Side-chain changes in a nanobody against the manganese transport regulator

An arginine on a helix of the manganese transport regulator distinguished the modelled binding site: all three CDR loops of the starting nanobody touched it. The structures and binding effects described here came from computational prediction, and none was measured.

Target sequence: MTPNKEDYLKEIYKLGGSEELVSNKQISDTLKIAPASVTEMLGKLNREGLIKYEPYKGSRLTQEGLRVAFSLVRGHRLWEVFLTRHLGYSWSEAHEDAELLEHVTPARLTLRLDEFLNYPAYCPHGNEIPHTGGQVGSTSLQTLDNLSEGKTSHIRKVTEEKELLDYLQGLGIEIGNAVTVVSFGAYEGPLTLDLNGKRIQISYKAACQIYVD

Starting nanobody: QVQLVESGGGLVQAGGSLRLACIASGRLFINLEVAWFRQAPGKEREFVAAITAGIGRTYYGESVKGRFTISRDNAKNTVYLQMNRLKPEDTAVYFCAANNNGFLYSYSPSEFNFWGQGTQVTVSS

Backbone model:
Amino acid sequence: MTPNKEDYLKEIYKLGGSEELVSNKQISDTLKIAPASVTEMLGKLNREGLIKYEPYKGSRLTQEGLRVAFSLVRGHRLWEVFLTRHLGYSWSEAHEDAELLEHVTPARLTLRLDEFLNYPAYCPHGNEIPHTGGQVGSTSLQTLDNLSEGKTSHIRKVTEEKELLDYLQGLGIEIGNAVTVVSFGAYEGPLTLDLNGKRIQISYKAACQIYVD
Amino acid sequence: QVQLVESGGGLVQAGGSLRLACIASGRLFINLEVAWFRQAPGKEREFVAAITAGIGRTYYGESVKGRFTISRDNAKNTVYLQMNRLKPEDTAVYFCAANNNGFLYSYSPSEFNFWGQGTQVTVSS
């Protein structure tokens, strides 16, 4: 399996492709790959039995595709924990290097890494780590853009995208921060937040990718 | 399982110093996130300080920031709390707590799975 094929399977999984059809546009937008290239790769993955492609509707993971995507997501997030915890990586650095490492991590190494790390439930970005021996339940979380003004919540997770992670790190945003929406900018303009007693602004797009409880 | 045993408590005069130790049993200590909480009589547990797993980022409650220092010695499976410039309001039972969730989610007691029995610190005026 090539890294390119694995990246497609992982993204389809992250877009909900175990349960629902994922459109070519969603995949193209997320991976930032030309639509023609997406269509070509999906054809290959379909012929290999890793997805079920439905023309004009989208793609869903097969059982085999799901097994591959699960292993990639698990390895990726375990590496992020290791890199941040032991090597001092930032959010963005950990995500970036974990993208490379996931493609070369054998199952036995993943098992030993999980044990060494003491079976972490979440990655540094607040996303669940899939485990064979137990399952951390998914909680229903709101994004910042859906909160009422003046309500204080705590940051639980953020979307795993390099540009977002760099942006949030530059603002000093961390998992667990207390956050209050002070005001919403007009016309999907910037939000003003109180973050641990400090006023900051974030883009509306970023607010849609920060999950709170 | 993780067992935590606190030591180093005692009586000290205001302005003095104490160092608490939390000794953890278990081969996975380096991957535990550890915090100190304290509880004065009739009050709820208050977050004091935390240190994350691995290289160890540190976090402090507002009332102790600048006076207390948390550290870890992974070779000894021990977390320390150095308490300087102690005040009578620092009088409490100090508890060591740990979790294994991969990162500190919040500094609430409910985020911690393992607790020690506590050690008494008394600061006289």

Numbering is sequential along each chain and follows no antibody scheme. Each mutant was made from the running best, initially the starting nanobody.

(1) Changing L to P at position 28 (CDR1) and I to P at position 55 (CDR2) was predicted to be damaging, and the mutant was dropped. Binder L28 had rested against target F116, while binder I55 touched target H86 and formed a backbone hydrogen bond with target R85. Proline restricts the backbone and lacks an amide hydrogen, so either loop may have been distorted, but the mutant could not be placed reliably.

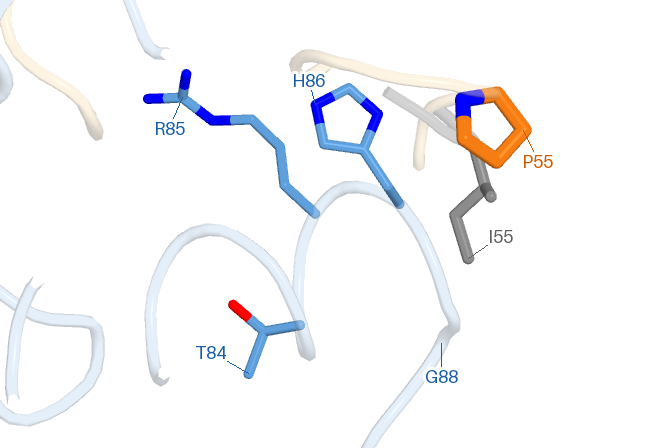
I to P at position 55, overlaid on the earlier pose, with the old side chain gray, the new one orange, and target T84, R85, H86 and G88 blue. Throughout, dashed lines are the polar contacts of just the one model drawn; the text counts only contacts that most of the models share.

(2) F to Y at position 103 (CDR3) was predicted to be tolerated, leaving the running best unchanged. The phenylalanine had contacted target Y122, C123, G126 and I175, whereas the tyrosine lay against target P124. This loop surface apparently accommodated either ring.

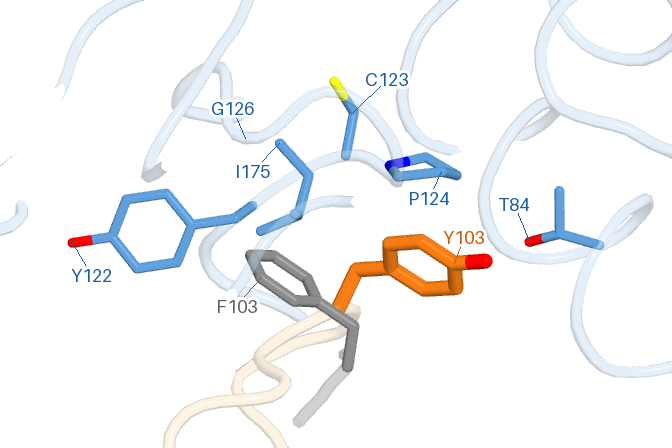
F to Y at position 103, with target Y122, C123, P124, G126 and I175.

(3) A to G at position 53 with R to Y at position 57, both in CDR2, gave a predicted loss and was not kept. Binder A53 had touched target R85, and binder R57 had formed a salt bridge with target E174. Removing the methyl group or the positive charge could have mattered, although no dependable pose emerged to show the new contacts.

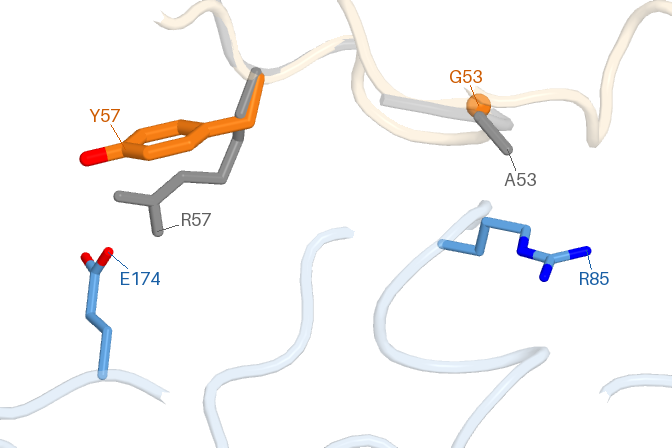
A to G at position 53 and R to Y at position 57, overlaid on the earlier pose beside target R85 and E174.

(4) L to N at position 28 was predicted to stabilize the complex, and this mutant became the running best. Where leucine had simply leaned on target F116, asparagine hydrogen-bonded to the backbone of target E115 and F116. It also lay against target N118, bonding to it through both side chain and backbone. A small amide probably suited the polar groups exposed at this helix end.

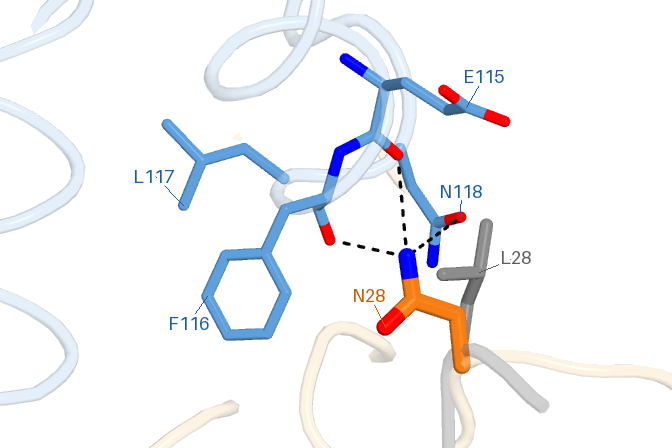
L to N at position 28, with target E115, F116, L117 and N118.

(5) Together, E to D at position 33 (CDR1) and F to Y at position 112 (CDR3) were expected to help, and both were carried forward. Neither position touched the target consistently, before or after. Elsewhere, binder N31 gained a backbone hydrogen bond to target R85, and binder R57 bonded to the target Y89 backbone. Binder N101 exchanged its bond with target A121 for contact with target Y122, while binder N28 lost some hydrogen bonding. These mixed, indirect shifts did not clearly explain the gain.

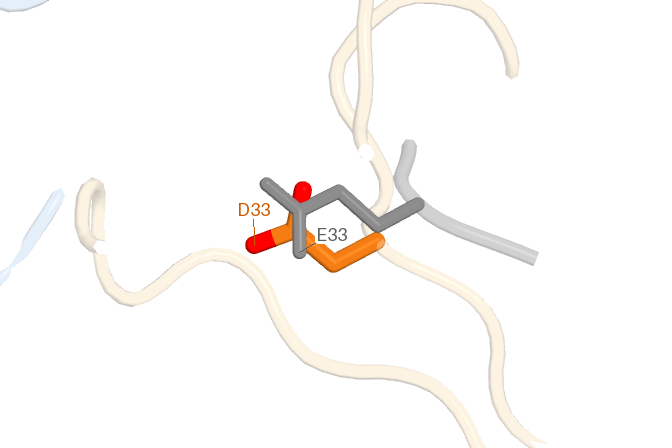
E to D at position 33, with no target residue near enough to draw.

(6) F to P at position 103 was predicted to be neutral and was not adopted. Proline retained contact with target Y122 and I175 but lost target P124 and R156. Binder N101 shifted from target Y122 to A121, and binder N28 gained a bond to the target F116 backbone. A smaller nonpolar ring seemed sufficient here.

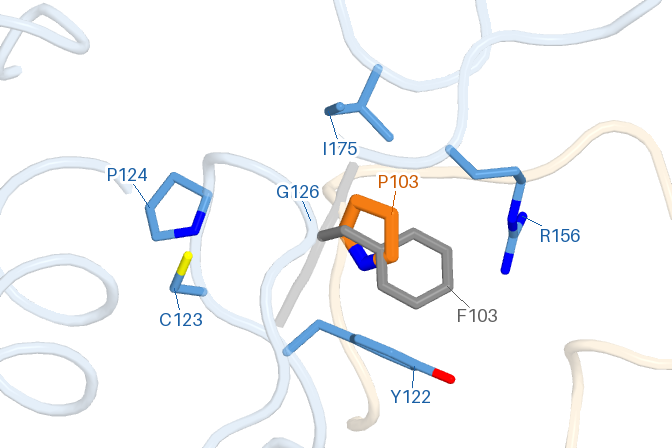
F to P at position 103, with target Y122, P124, R156 and I175.

(7) The mutant combining F to Y at position 103 and L to F at position 104 was predicted to be advantageous and became the running best. Binder Y103 kept contact with target Y122, P124 and I175, though not R156. Position 104 remained peripheral, grazing target I175 instead of E174. Contacts from binder R57 to target Y89 and binder Y107 to target H154 disappeared, so the interface offered no evident explanation. Tyrosine alone had been neutral, but in an earlier background, leaving the credit unresolved.

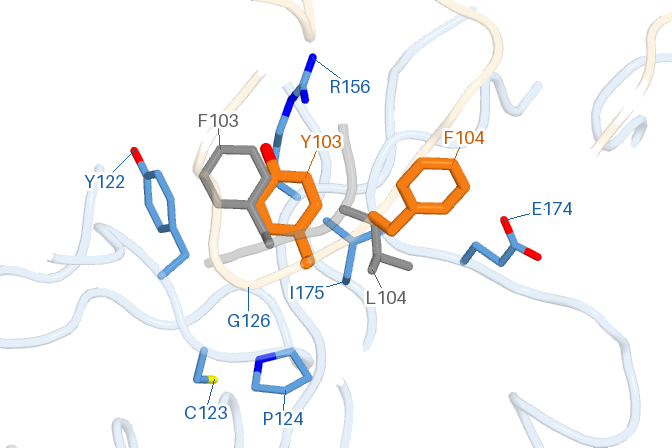
F to Y at position 103 and L to F at position 104, with target Y122, P124, R156, E174 and I175.

(8) G to P at position 54 (CDR2) with G to S at position 102 (CDR3) was predicted to destabilize the complex severely and was discarded. Binder P54 pressed against target R85, which glycine had only brushed, and binder S102 lost glycine's light contacts with target P120 and Y122 to P124. Target R85 gained a salt bridge with binder D33 but lost contacts with binder N31 and A53. The larger residues may have disrupted the arrangement around this arginine.

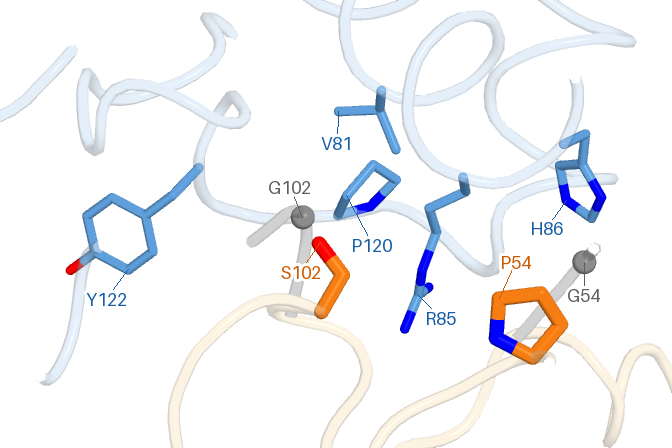
G to P at position 54 and G to S at position 102, with target V81, R85, H86, P120 and Y122.

(9) G to A at position 102 and E to P at position 111 (CDR3) were together expected to hurt, so the running best stood. Alanine made firmer contact than glycine with target V81 and C123, while proline removed the salt bridge to target R156. The lost charge pair or a constrained loop might have outweighed the added packing.

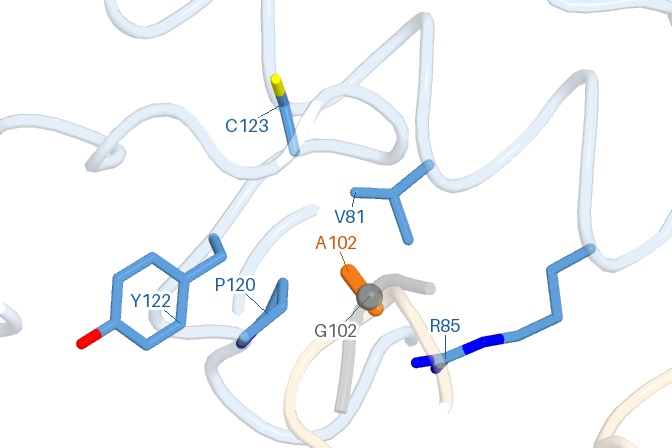
G to A at position 102, with target V81, R85, P120, Y122 and C123.

(10) Pairing N to H at position 100 with F to M at position 104, both in CDR3, produced a predicted loss, and neither was retained. Histidine packed against target N118 and bonded to its backbone, where asparagine had made only glancing contact. Methionine, however, lost the light touch on target I175, and binder N31 stopped packing against target R85. An added hydrogen bond thus did not ensure a predicted gain.

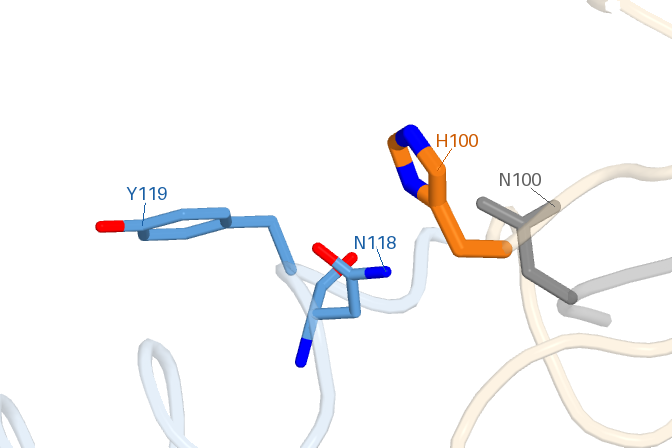
N to H at position 100, with target N118 and Y119.

(11) R to S at position 57 with E to Y at position 111 was predicted to be strongly damaging and was set aside. Serine lost arginine's hydrogen bond to the target G88 backbone, and tyrosine merely grazed target R156, glutamate's former salt-bridge partner. Binder Y105 left target G176 and bonded to target E174. Losing the charge pair was again a plausible cause, though not an isolated one.

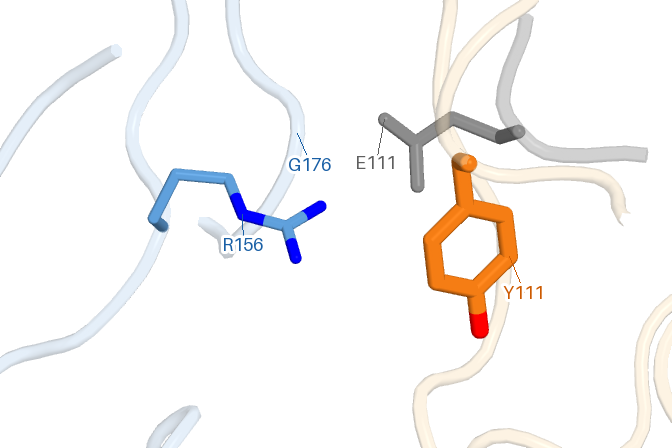
E to Y at position 111, with target R156 and G176.

(12) Changing I to N at position 55 and Y to P at position 105 (CDR3) brought a large predicted loss, and the running best remained. Binder N55 preserved the backbone bond with target R85 but not the packing against target H86. Proline gave up tyrosine's contacts with target I175, G176 and N177 and its hydrogen bond to target N196. Binder Y103 reached target G126, while binder N31 lost packing against target R85. Reduced surface coverage in either changed loop probably contributed.

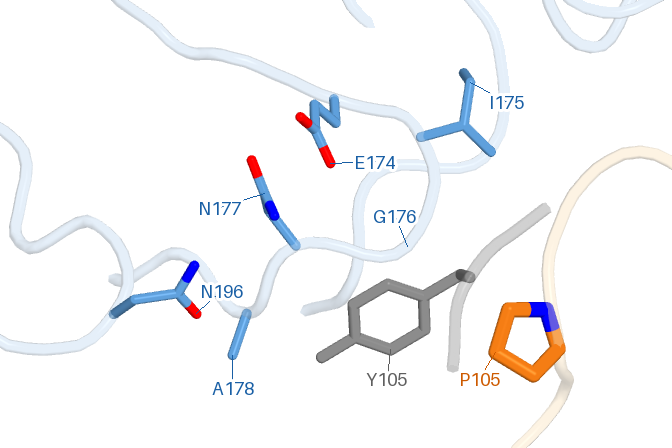
Y to P at position 105, with target I175, G176, N177 and N196.

(13) R to K at position 57 was predicted to be tolerated, without displacing the running best. Lysine kept the positive charge but lost the bond to target G88 and made no lasting contact. That bond therefore seemed dispensable, and unlikely to explain mutant 11 by itself.

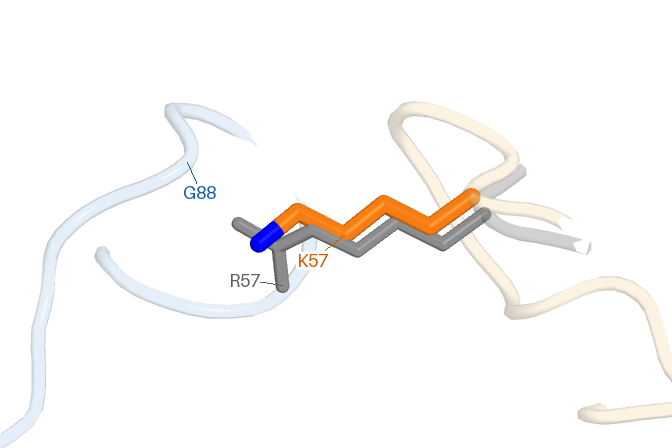
R to K at position 57, with target G88.

(14) N to D at position 31 (CDR1) was expected to hurt greatly and was not kept. Asparagine had hydrogen-bonded to target R85, H86 and the F116 backbone, and packed against target R85 and L117. Aspartate only skimmed target R85, F116 and N118, although binder R57 regained its bond to target Y89. Despite the nearby arginine, a negative charge apparently could not replace the amide, which can donate a hydrogen bond to a backbone carbonyl.

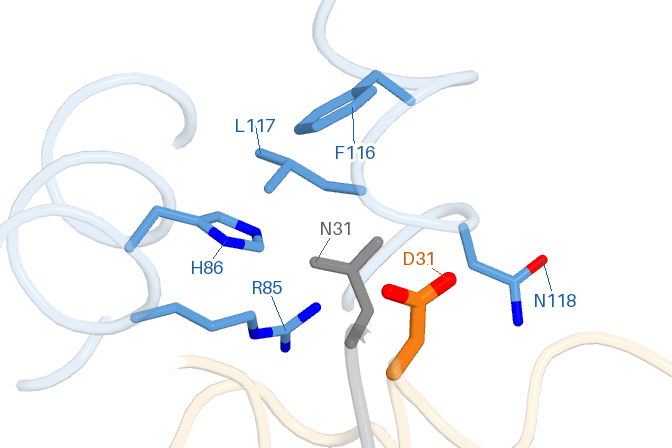
N to D at position 31, with target R85, H86, F116, L117 and N118.

(15) S to A at position 106 (CDR3) yielded a predicted gain and was retained. Neither residue made persistent contact with the target, so contacts did not explain the result. An effect on loop shape was possible.

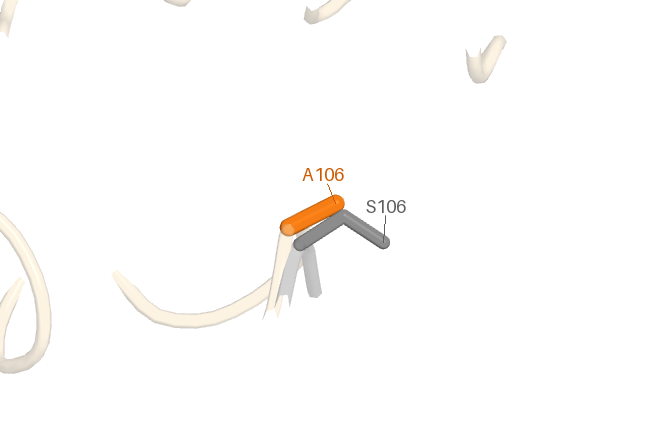
S to A at position 106, with no target residue near enough to draw.

Mutant 15 was the best overall, with a large predicted gain over the start and a confidently modelled interface. It carried the new residues N28, D33, Y103, F104, A106 and Y112.

Final nanobody: QVQLVESGGGLVQAGGSLRLACIASGRNFINLDVAWFRQAPGKEREFVAAITAGIGRTYYGESVKGRFTISRDNAKNTVYLQMNRLKPEDTAVYFCAANNNGYFYAYSPSEYNFWGQGTQVTVSS

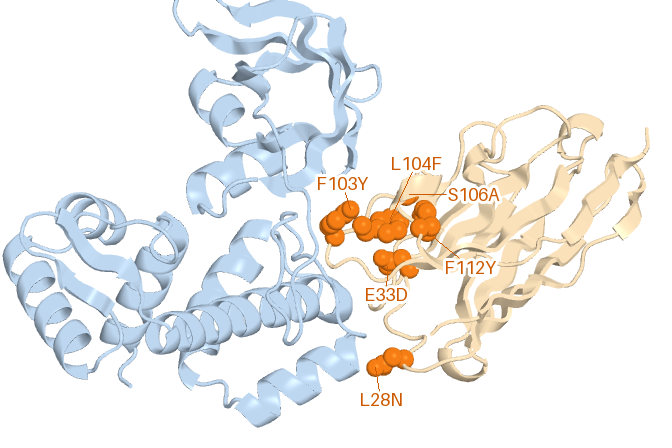
The final complex, with the target pale blue, the binder pale orange and the side chains that differ from the start as orange spheres.

The predictions favored neutral amides at binder positions 28 and 31, bonding to the target helix end around F116 and, from position 31, to target R85 and H86. Binder position 103 accepted phenylalanine, tyrosine or proline against the target patch around Y122, P124 and I175. Paired changes suggested, less directly, keeping small residues at binder positions 53, 54 and 102, asparagine at 100, a hydrophobic side chain at 55 against target H86, tyrosine at 105 over target G176 and N177, and an acid at 111 opposite target R156. Binder position 57 accepted arginine or lysine, and some gains arose away from direct contact. The predictions disfavored aspartate at binder position 31, along with combinations that put proline into CDR2, removed the salt bridge to target R156 or stripped the ring from binder position 105.